Q: What is the target, and where does the binder sit?

A: It is a RelE/ParE family toxin from a Campylobacterales type II toxin-antitoxin system. The binder, an antibody Fv, sits against a mostly helical surface. All structures and outcomes here are computed predictions, not measurements.

Q: The target sequence is: MTDYVLEFHPSALKELKKLDNQIQNFVIISIEIFINSYSVEYENEMVKSSKIKKLKGKWQGFFRLRLRNYRVIYEKIDNKLVIHIVRIAHRKEVY

The starting binder is: VH: QVQLVESGGGVVQPGRSLRLSCAASGFTDDNYYMHWVRQAPGKGLEWVALINVARGSQYYADSVKGRFTISRDNSKNTVYLQVNTLRAEDTALYYCARSGKGKRSLVQSLGYYWGQGTLVTVSS VL: QSVLTQPPSVSAAPGQMVTISCSGSSSNIGVLDVSWYQHLPGTAPKLLIYDNNKRPSGIPDRFSGSKSGTSVTLGITGLQTGDEADYYCGTYDYSLDALVFGGGTKLTVL

Structure prediction before any mutation:
Amino acid sequence: MTDYVLEFHPSALKELKKLDNQIQNFVIISIEIFINSYSVEYENEMVKSSKIKKLKGKWQGFFRLRLRNYRVIYEKIDNKLVIHIVRIAHRKEVY
Amino acid sequence: QVQLVESGGGVVQPGRSLRLSCAASGFTDDNYYMHWVRQAPGKGLEWVALINVARGSQYYADSVKGRFTISRDNSKNTVYLQVNTLRAEDTALYYCARSGKGKRSLVQSLGYYWGQGTLVTVSS
Amino acid sequence: QSVLTQPPSVSAAPGQMVTISCSGSSSNIGVLDVSWYQHLPGTAPKLLIYDNNKRPSGIPDRFSGSKSGTSVTLGITGLQTGDEADYYCGTYDYSLDALVFGGGTKLTVL
Repeated sequence: MTDYVLEFHPSALKELKKLDNQIQNFVIISIEIFINSYSVEYENEMVKSSKIKKLKGKWQGFFRLRLRNYRVIYEKIDNKLVIHIVRIAHRKEVY
Repeated sequence: QVQLVESGGGVVQPGRSLRLSCAASGFTDDNYYMHWVRQAPGKGLEWVALINVARGSQYYADSVKGRFTISRDNSKNTVYLQVNTLRAEDTALYYCARSGKGKRSLVQSLGYYWGQGTLVTVSS
Repeated sequence: QSVLTQPPSVSAAPGQMVTISCSGSSSNIGVLDVSWYQHLPGTAPKLLIYDNNKRPSGIPDRFSGSKSGTSVTLGITGLQTGDEADYYCGTYDYSLDALVFGGGTKLTVL
């Protein structure tokens, strides 16, 4: 299993901090579970089940993780083994 | 050498509250997850809640959301579970369980270490 | 009904072997690692297996774990009367966003 580390883009961190405290806790724990469990097989299965969507167009190379009513947009920086969170937003605001 | 000791259980009426405690001793690291897991009479294990003791981030099973609150006091190496608005179905032996070390500690196993449990009985 | 399905009971004589199954889905066992716990009533639960097939220190090699598809199996060889206990599988489910256990299997050593 490849050990990716988690990084937040400054704008994603600002978005996280605006959420109510209980929602922040849920989002943080869910991202931690995702990072700690990460494998290509895990990600591929979540794409099949629509828990993750591979984004297209201007978001080519990015992924969208569904966490209840919230969406987390991330990319993988494979040569540094980093999963980089670039957005955290309510489902109606995710782009 | 390492030990988890739960306390705070008892017999209470429906609608009342208790605060359960889990005191940890003998551990040398301070970045881990503590879980509460319960077992109702004649039933299996049920995960209830977790907390990361370093950051304080917390998460709950749907069955207890809004009624239970997990918290910690790191100066006492203790994790708490505040159990409010108790119902008959909350009757159970409540265990605390500690994750192992390392970056995969949350998913590797929720319960590398376990306490002996504290009994909560909700009865009128 | 439990997200992870285990047989309610199994039995065998001392010295023999049993297997205990735990069936899940592609949202849990199919892509995530599984732990097994032994629970003797009146005592704390005990971790037997983590990461599907690894034993923590102090667990003898007569306990083994394996995974195939969306199911895992706990194997116990050389059964002893002290193995009489309840056994639970546990993992995370990414569809429910929750930690889950199987319903438990009571092992009787006859």

How are residues labelled?

A: H: and L: mark the binder's heavy and light chains, and unprefixed residues are the target's. Numbering is sequential along each chain. Each round edits the parent sequence, the best design so far.

Q: How does L:aspartate 97 to glutamate stack up against the start?

A: Roughly level in predicted binding, so it is not kept. The longer acid retains the salt bridge to Lys51 and also reaches Arg68, while H:Tyr59 loses its hydrogen bond to Arg68.

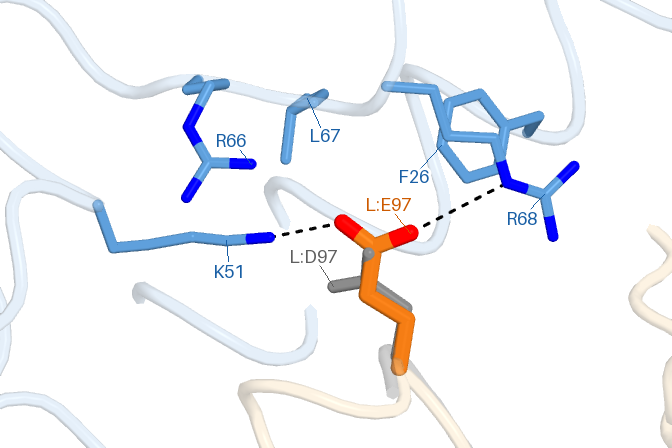
L:aspartate 97 to glutamate near Lys51 and Arg68, with the old side chain gray, the new orange and target residues blue. Throughout, dashed lines are the polar contacts of just the one model drawn; some don't hold up in repeat predictions, and the text doesn't count them.

Q: Are H:serine 57 to asparagine, H:arginine 104 to lysine and L:tyrosine 94 to tryptophan beneficial together?

A: Yes, predicted binding improves, and this becomes the parent sequence. H:Asn57 keeps serine's contact with Ile29, adding Ile28 and a hydrogen bond to Asn25. H:Lys104 loses arginine's hydrogen bond to the Asn36 backbone. L:Trp94 covers the same patch as tyrosine, without the hydrogen bond to Ser49. No single edit can take the credit.

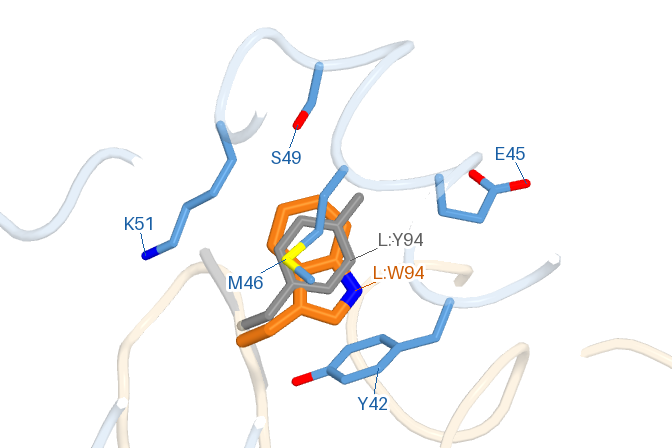
L:tyrosine 94 to tryptophan, with Tyr42, Glu45, Met46, Ser49 and Lys51.

Q: What do H:asparagine 57 to tyrosine, H:glutamine 58 to threonine and L:tryptophan 94 to aspartate do?

A: They severely impair predicted binding and are dropped. The binder has no reliable placement, so its new contacts are unknown. Losing asparagine's hydrogen bond or tryptophan's broad packing could contribute.

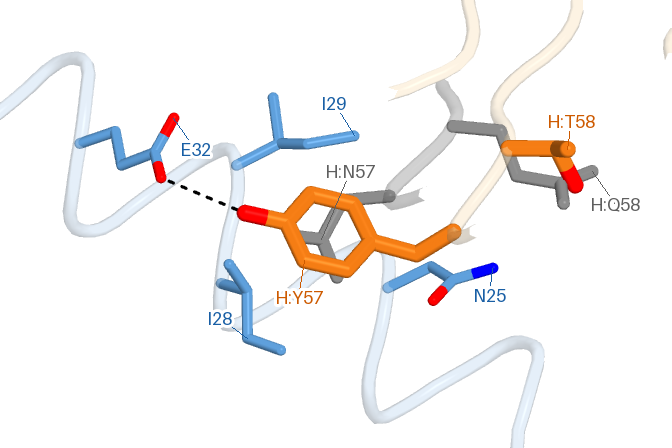
H:asparagine 57 to tyrosine and H:glutamine 58 to threonine, with Asn25, Ile28 and Ile29.

Q: Do H:valine 107 to histidine, L:tyrosine 92 to methionine and L:aspartate 97 to tryptophan disrupt association?

A: Yes, heavily in the prediction, so the parent sequence stands. H:His107 and L:Met92 still meet Ile33, but L:Trp97 trades the Lys51 salt bridge for packing against Ile23, Phe26 and Arg68. The binder shifts, and H:Asn57 and H:Tyr59 leave Ile29.

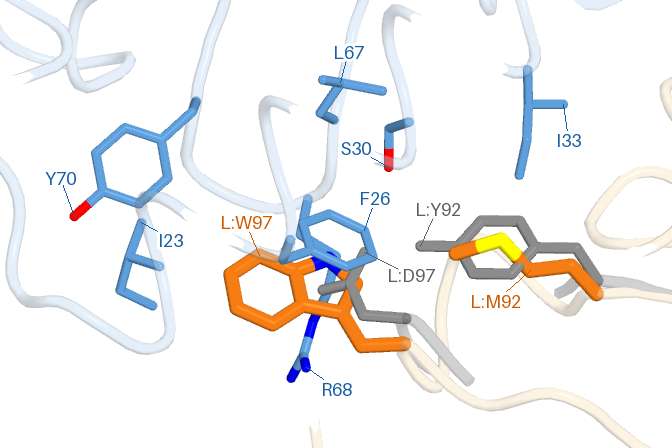
L:aspartate 97 to tryptophan and L:tyrosine 92 to methionine near Phe26, Ile33 and Arg68, with the old binder overlaid on the new pose.

Q: How does L:tyrosine 92 to proline compare with the parent sequence?

A: It is predicted to fall behind and is dropped. Tyrosine rests against Ile33, whereas proline makes no lasting contact, probably leaving that hydrophobic side chain less covered.

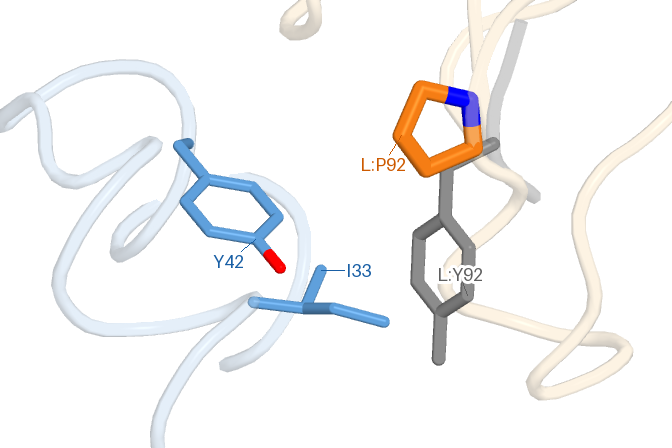
L:tyrosine 92 to proline, with Ile33 and Tyr42.

Q: Is H:asparagine 57 to tryptophan beneficial?

A: No, it is predicted to be detrimental and is discarded. Tryptophan still meets Ile28 and Ile29, but the Asn25 hydrogen bond goes, as does the salt bridge from H:Arg55 to Glu32. A compact polar residue seems to suit this CDR-H2 position better.

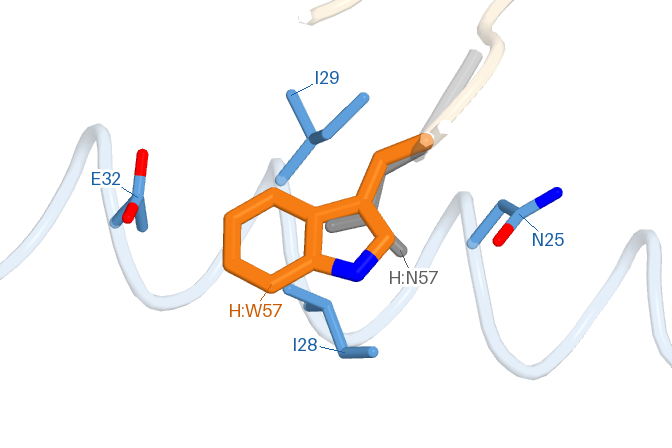
H:asparagine 57 to tryptophan, with Asn25, Ile28, Ile29 and Glu32.

Q: What does L:tyrosine 92 to glycine do?

A: It greatly impairs predicted binding and is rejected. No dependable pose emerges. Glycine removes the ring that lies against Ile33 and may also loosen CDR-L3.

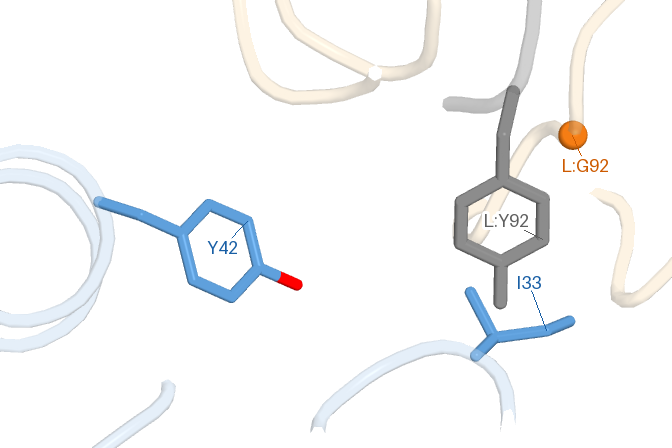
L:tyrosine 92 to glycine, with Ile33 and Tyr42.

Q: Does H:aspartate 30 to serine disrupt association?

A: No, predicted association is about the same, and the parent sequence stays. Neither residue holds a contact with the target from this CDR-H1 position.

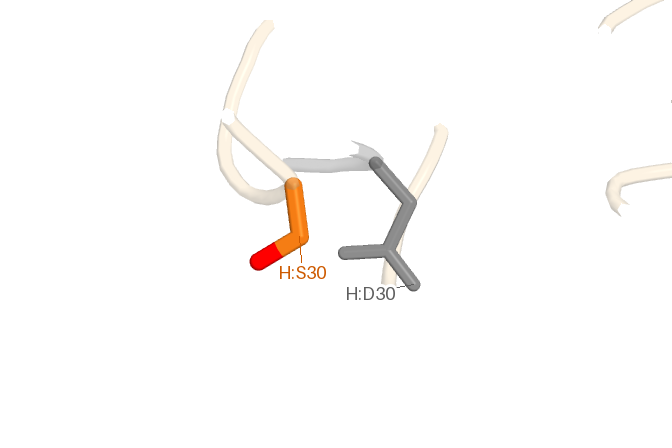
H:aspartate 30 to serine, with no target residue close enough to draw.

Q: How does H:leucine 50 to asparagine stack up?

A: Far behind in predicted binding, so leucine stays. It packs against Ile29, which asparagine only grazes, and H:Asn57 also loses its hydrogen bond to Asn25. A polar amide is probably a poor partner for that hydrophobic spot.

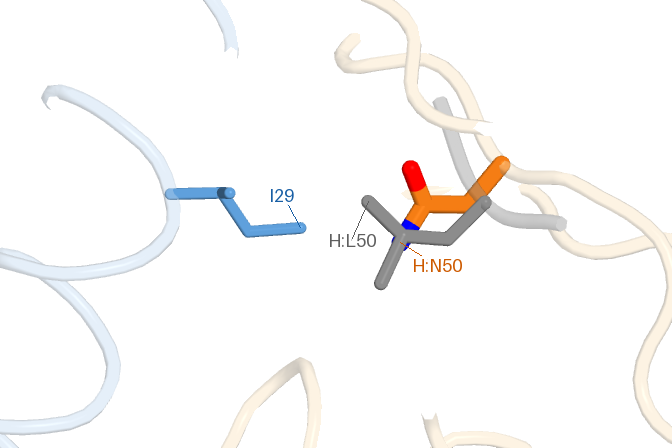
H:leucine 50 to asparagine, with Ile29.

Q: Can L:aspartate 97 to glutamine be regarded as beneficial?

A: No, it is predicted to be strongly detrimental and is dropped. Neutral glutamine lies against Phe26 and Arg68 but cannot replace the Lys51 salt bridge, and L:Ser26 loses hold of Glu45. Since glutamate is tolerated, the charge appears to matter.

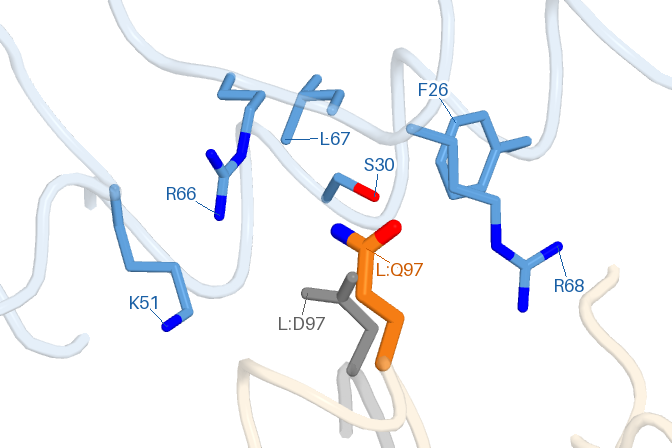
L:aspartate 97 to glutamine, with Phe26, Lys51 and Arg68.

Q: What do H:lysine 104 to tyrosine and L:tryptophan 94 to arginine do?

A: They sharply impair modelled binding, and neither is kept. The binder sits differently, with L:Arg94 against Ile33 instead of tryptophan's patch around Met46 and Lys51. H:Tyr104, like lysine, only brushes the target. Repulsion between arginine and Lys51 is possible, but the edits cannot be separated.

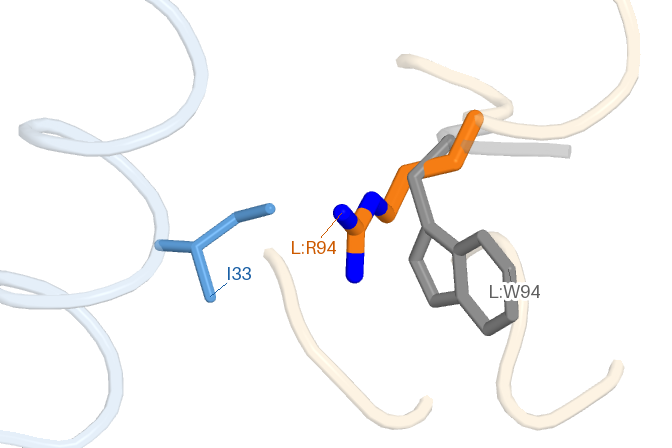
L:tryptophan 94 to arginine near Ile33, with the old binder overlaid on the new pose.

Q: Do H:valine 107 to isoleucine and L:aspartate 33 to glycine disrupt association?

A: No, predicted association is promoted, and both enter the parent sequence. H:Ile107 keeps valine's contact with Ile33 using a larger hydrophobic side chain. L:Gly33 grazes Tyr42, where aspartate has no lasting contact. Hydrogen bonds form from L:Lys67 to Tyr42 and H:Tyr59 to Arg68, though H:Asn57 leaves Ile29. Glycine may let the light chain settle closer, but either edit could be responsible.

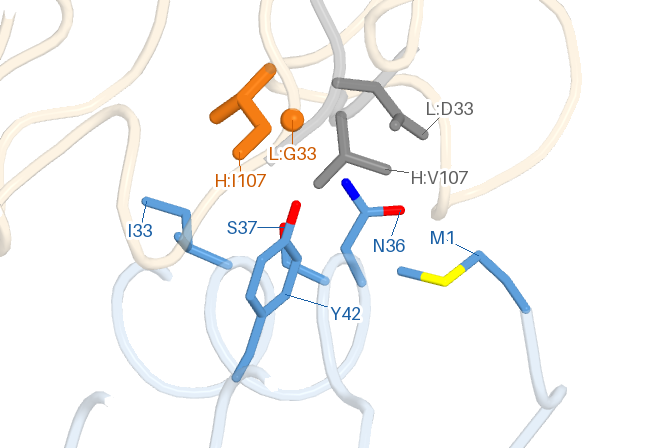
H:valine 107 to isoleucine and L:aspartate 33 to glycine, with Ile33, Ser37 and Tyr42.

Q: How does L:tyrosine 92 to leucine compare?

A: It is predicted to be far behind, so tyrosine stays. The binder cannot be placed with confidence. Alongside proline and glycine, this suggests that the contact with Ile33 needs tyrosine's size or shape, beyond simple hydrophobicity.

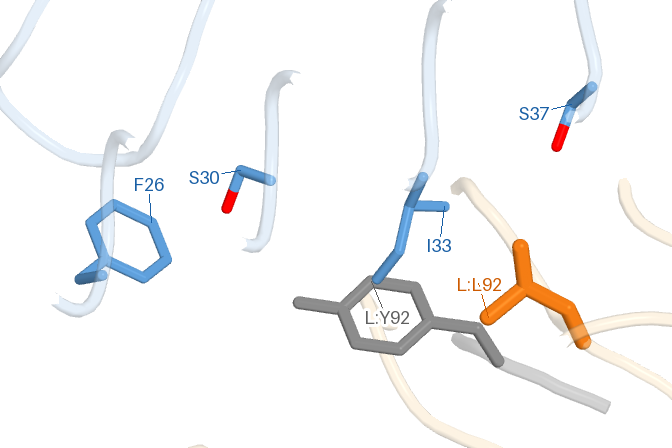
L:tyrosine 92 to leucine, with Phe26, Ser30, Ile33 and Ser37.

Q: Are H:glutamine 58 to lysine and L:leucine 32 to phenylalanine beneficial?

A: No, they are predicted to be inconsequential and are not kept. Either residue at H:58 only skims Asn25. L:Phe32 packs more fully than leucine against Ile33, Ser37 and Tyr42, but L:Lys67 loses its hydrogen bond and L:Trp94 some packing, perhaps cancelling the gain.

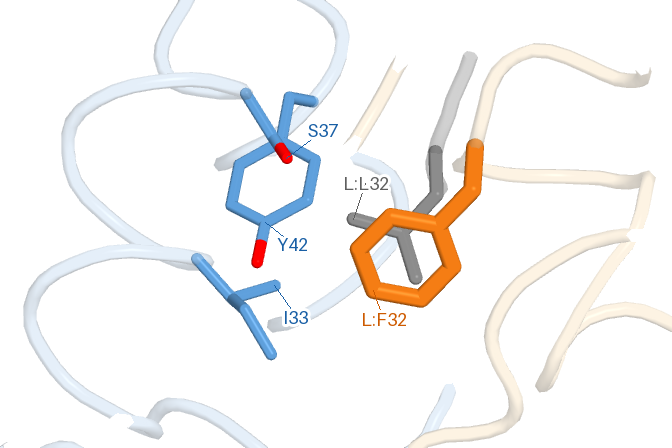
L:leucine 32 to phenylalanine, with Ile33, Ser37 and Tyr42.

Q: What do H:leucine 106 to glutamine and L:valine 31 to isoleucine do?

A: They impair predicted binding and are dropped. H:Gln106 gives up leucine's contact with Ile33. L:Ile31 keeps Glu45 but swaps Met46 for Tyr42, which loses its hydrogen bond with L:Lys67. Either change could account for the decline.

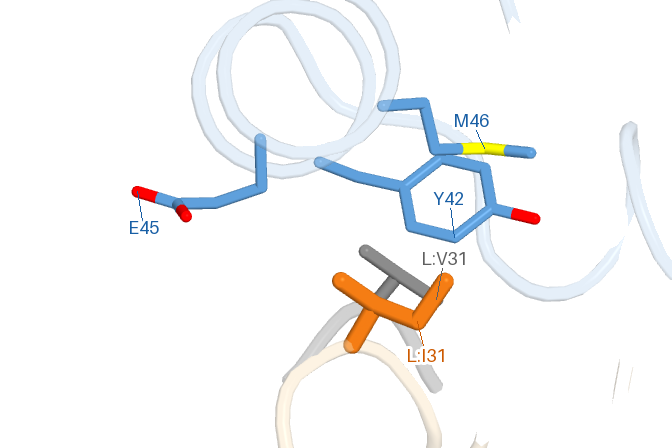
L:valine 31 to isoleucine, with Tyr42, Glu45 and Met46.

Q: Does H:glutamine 108 to leucine disrupt association?

A: No, it promotes predicted association and joins the parent sequence. Both side chains only brush Asn36 and Ser37, so their own contacts do not explain the gain. A new hydrogen bond from the L:Gly33 backbone to Ser37 suggests an indirect effect.

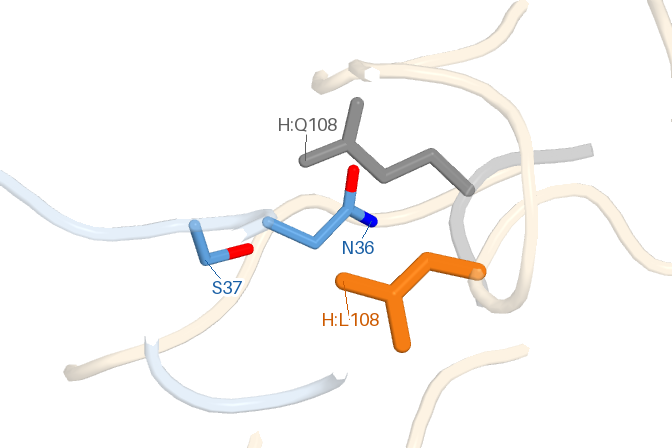
H:glutamine 108 to leucine, with Asn36 and Ser37.

Q: How does L:aspartate 97 to valine stack up?

A: Far behind in the prediction, so aspartate stays. In this parent sequence its salt bridge is with Arg68. Valine keeps the packing against Phe26 and Arg68 but lacks the charge, and light-chain hydrogen bonds to Ser37 and Tyr42 disappear. Again, packing seems no substitute for an acid.

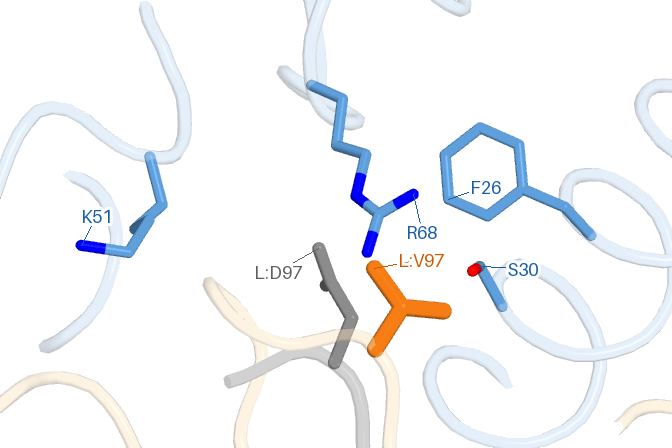
L:aspartate 97 to valine, with Phe26, Lys51 and Arg68.

Q: Which design is best overall?

A: The one carrying H:Asn57, H:Lys104, H:Ile107, H:Leu108, L:Gly33 and L:Trp94. Its predicted binding is far better than the start's, and its interface is modelled with confidence.

Its sequence is: VH: QVQLVESGGGVVQPGRSLRLSCAASGFTDDNYYMHWVRQAPGKGLEWVALINVARGNQYYADSVKGRFTISRDNSKNTVYLQVNTLRAEDTALYYCARSGKGKKSLILSLGYYWGQGTLVTVSS VL: QSVLTQPPSVSAAPGQMVTISCSGSSSNIGVLGVSWYQHLPGTAPKLLIYDNNKRPSGIPDRFSGSKSGTSVTLGITGLQTGDEADYYCGTYDWSLDALVFGGGTKLTVL

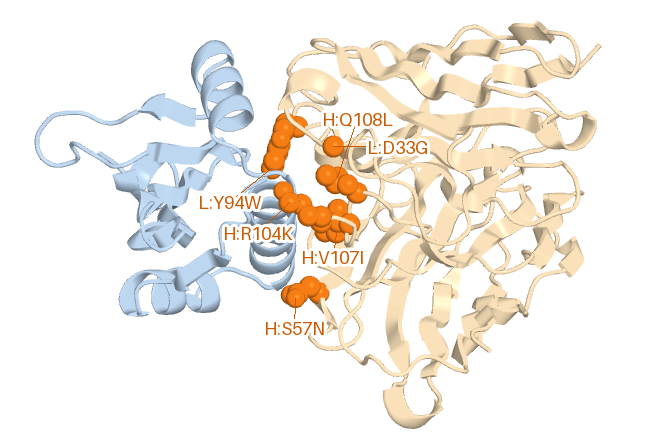
The final complex, with the target pale blue, the binder pale orange and side chains that differ from the start as orange spheres.

Q: What does this target want from a binder?

A: The predictions favor hydrophobic cover along the helix bearing Phe26, Ile29 and Ile33. H:Tyr33, H:Leu50 and H:Tyr59 surround Ile29, while H:Ile107, L:Tyr92 and L:Trp94 meet Ile33.

Around that core they favor polar partners: an acid at L:97 for Lys51 or Arg68, asparagine at H:57 for Asn25, and H:Tyr33 and H:Arg55 for Glu32, with light-chain hydrogen bonds to Ser37 and Tyr42. Leucine is preferred to glutamine at H:108, while the other retained edits are supported only in combination.

They disfavor neutralizing L:97, replacing L:Tyr92 with smaller non-aromatic residues, a polar amide at H:50 and a bulky ring at H:57. Charged residues at L:94 also look risky, though they appear only alongside other edits.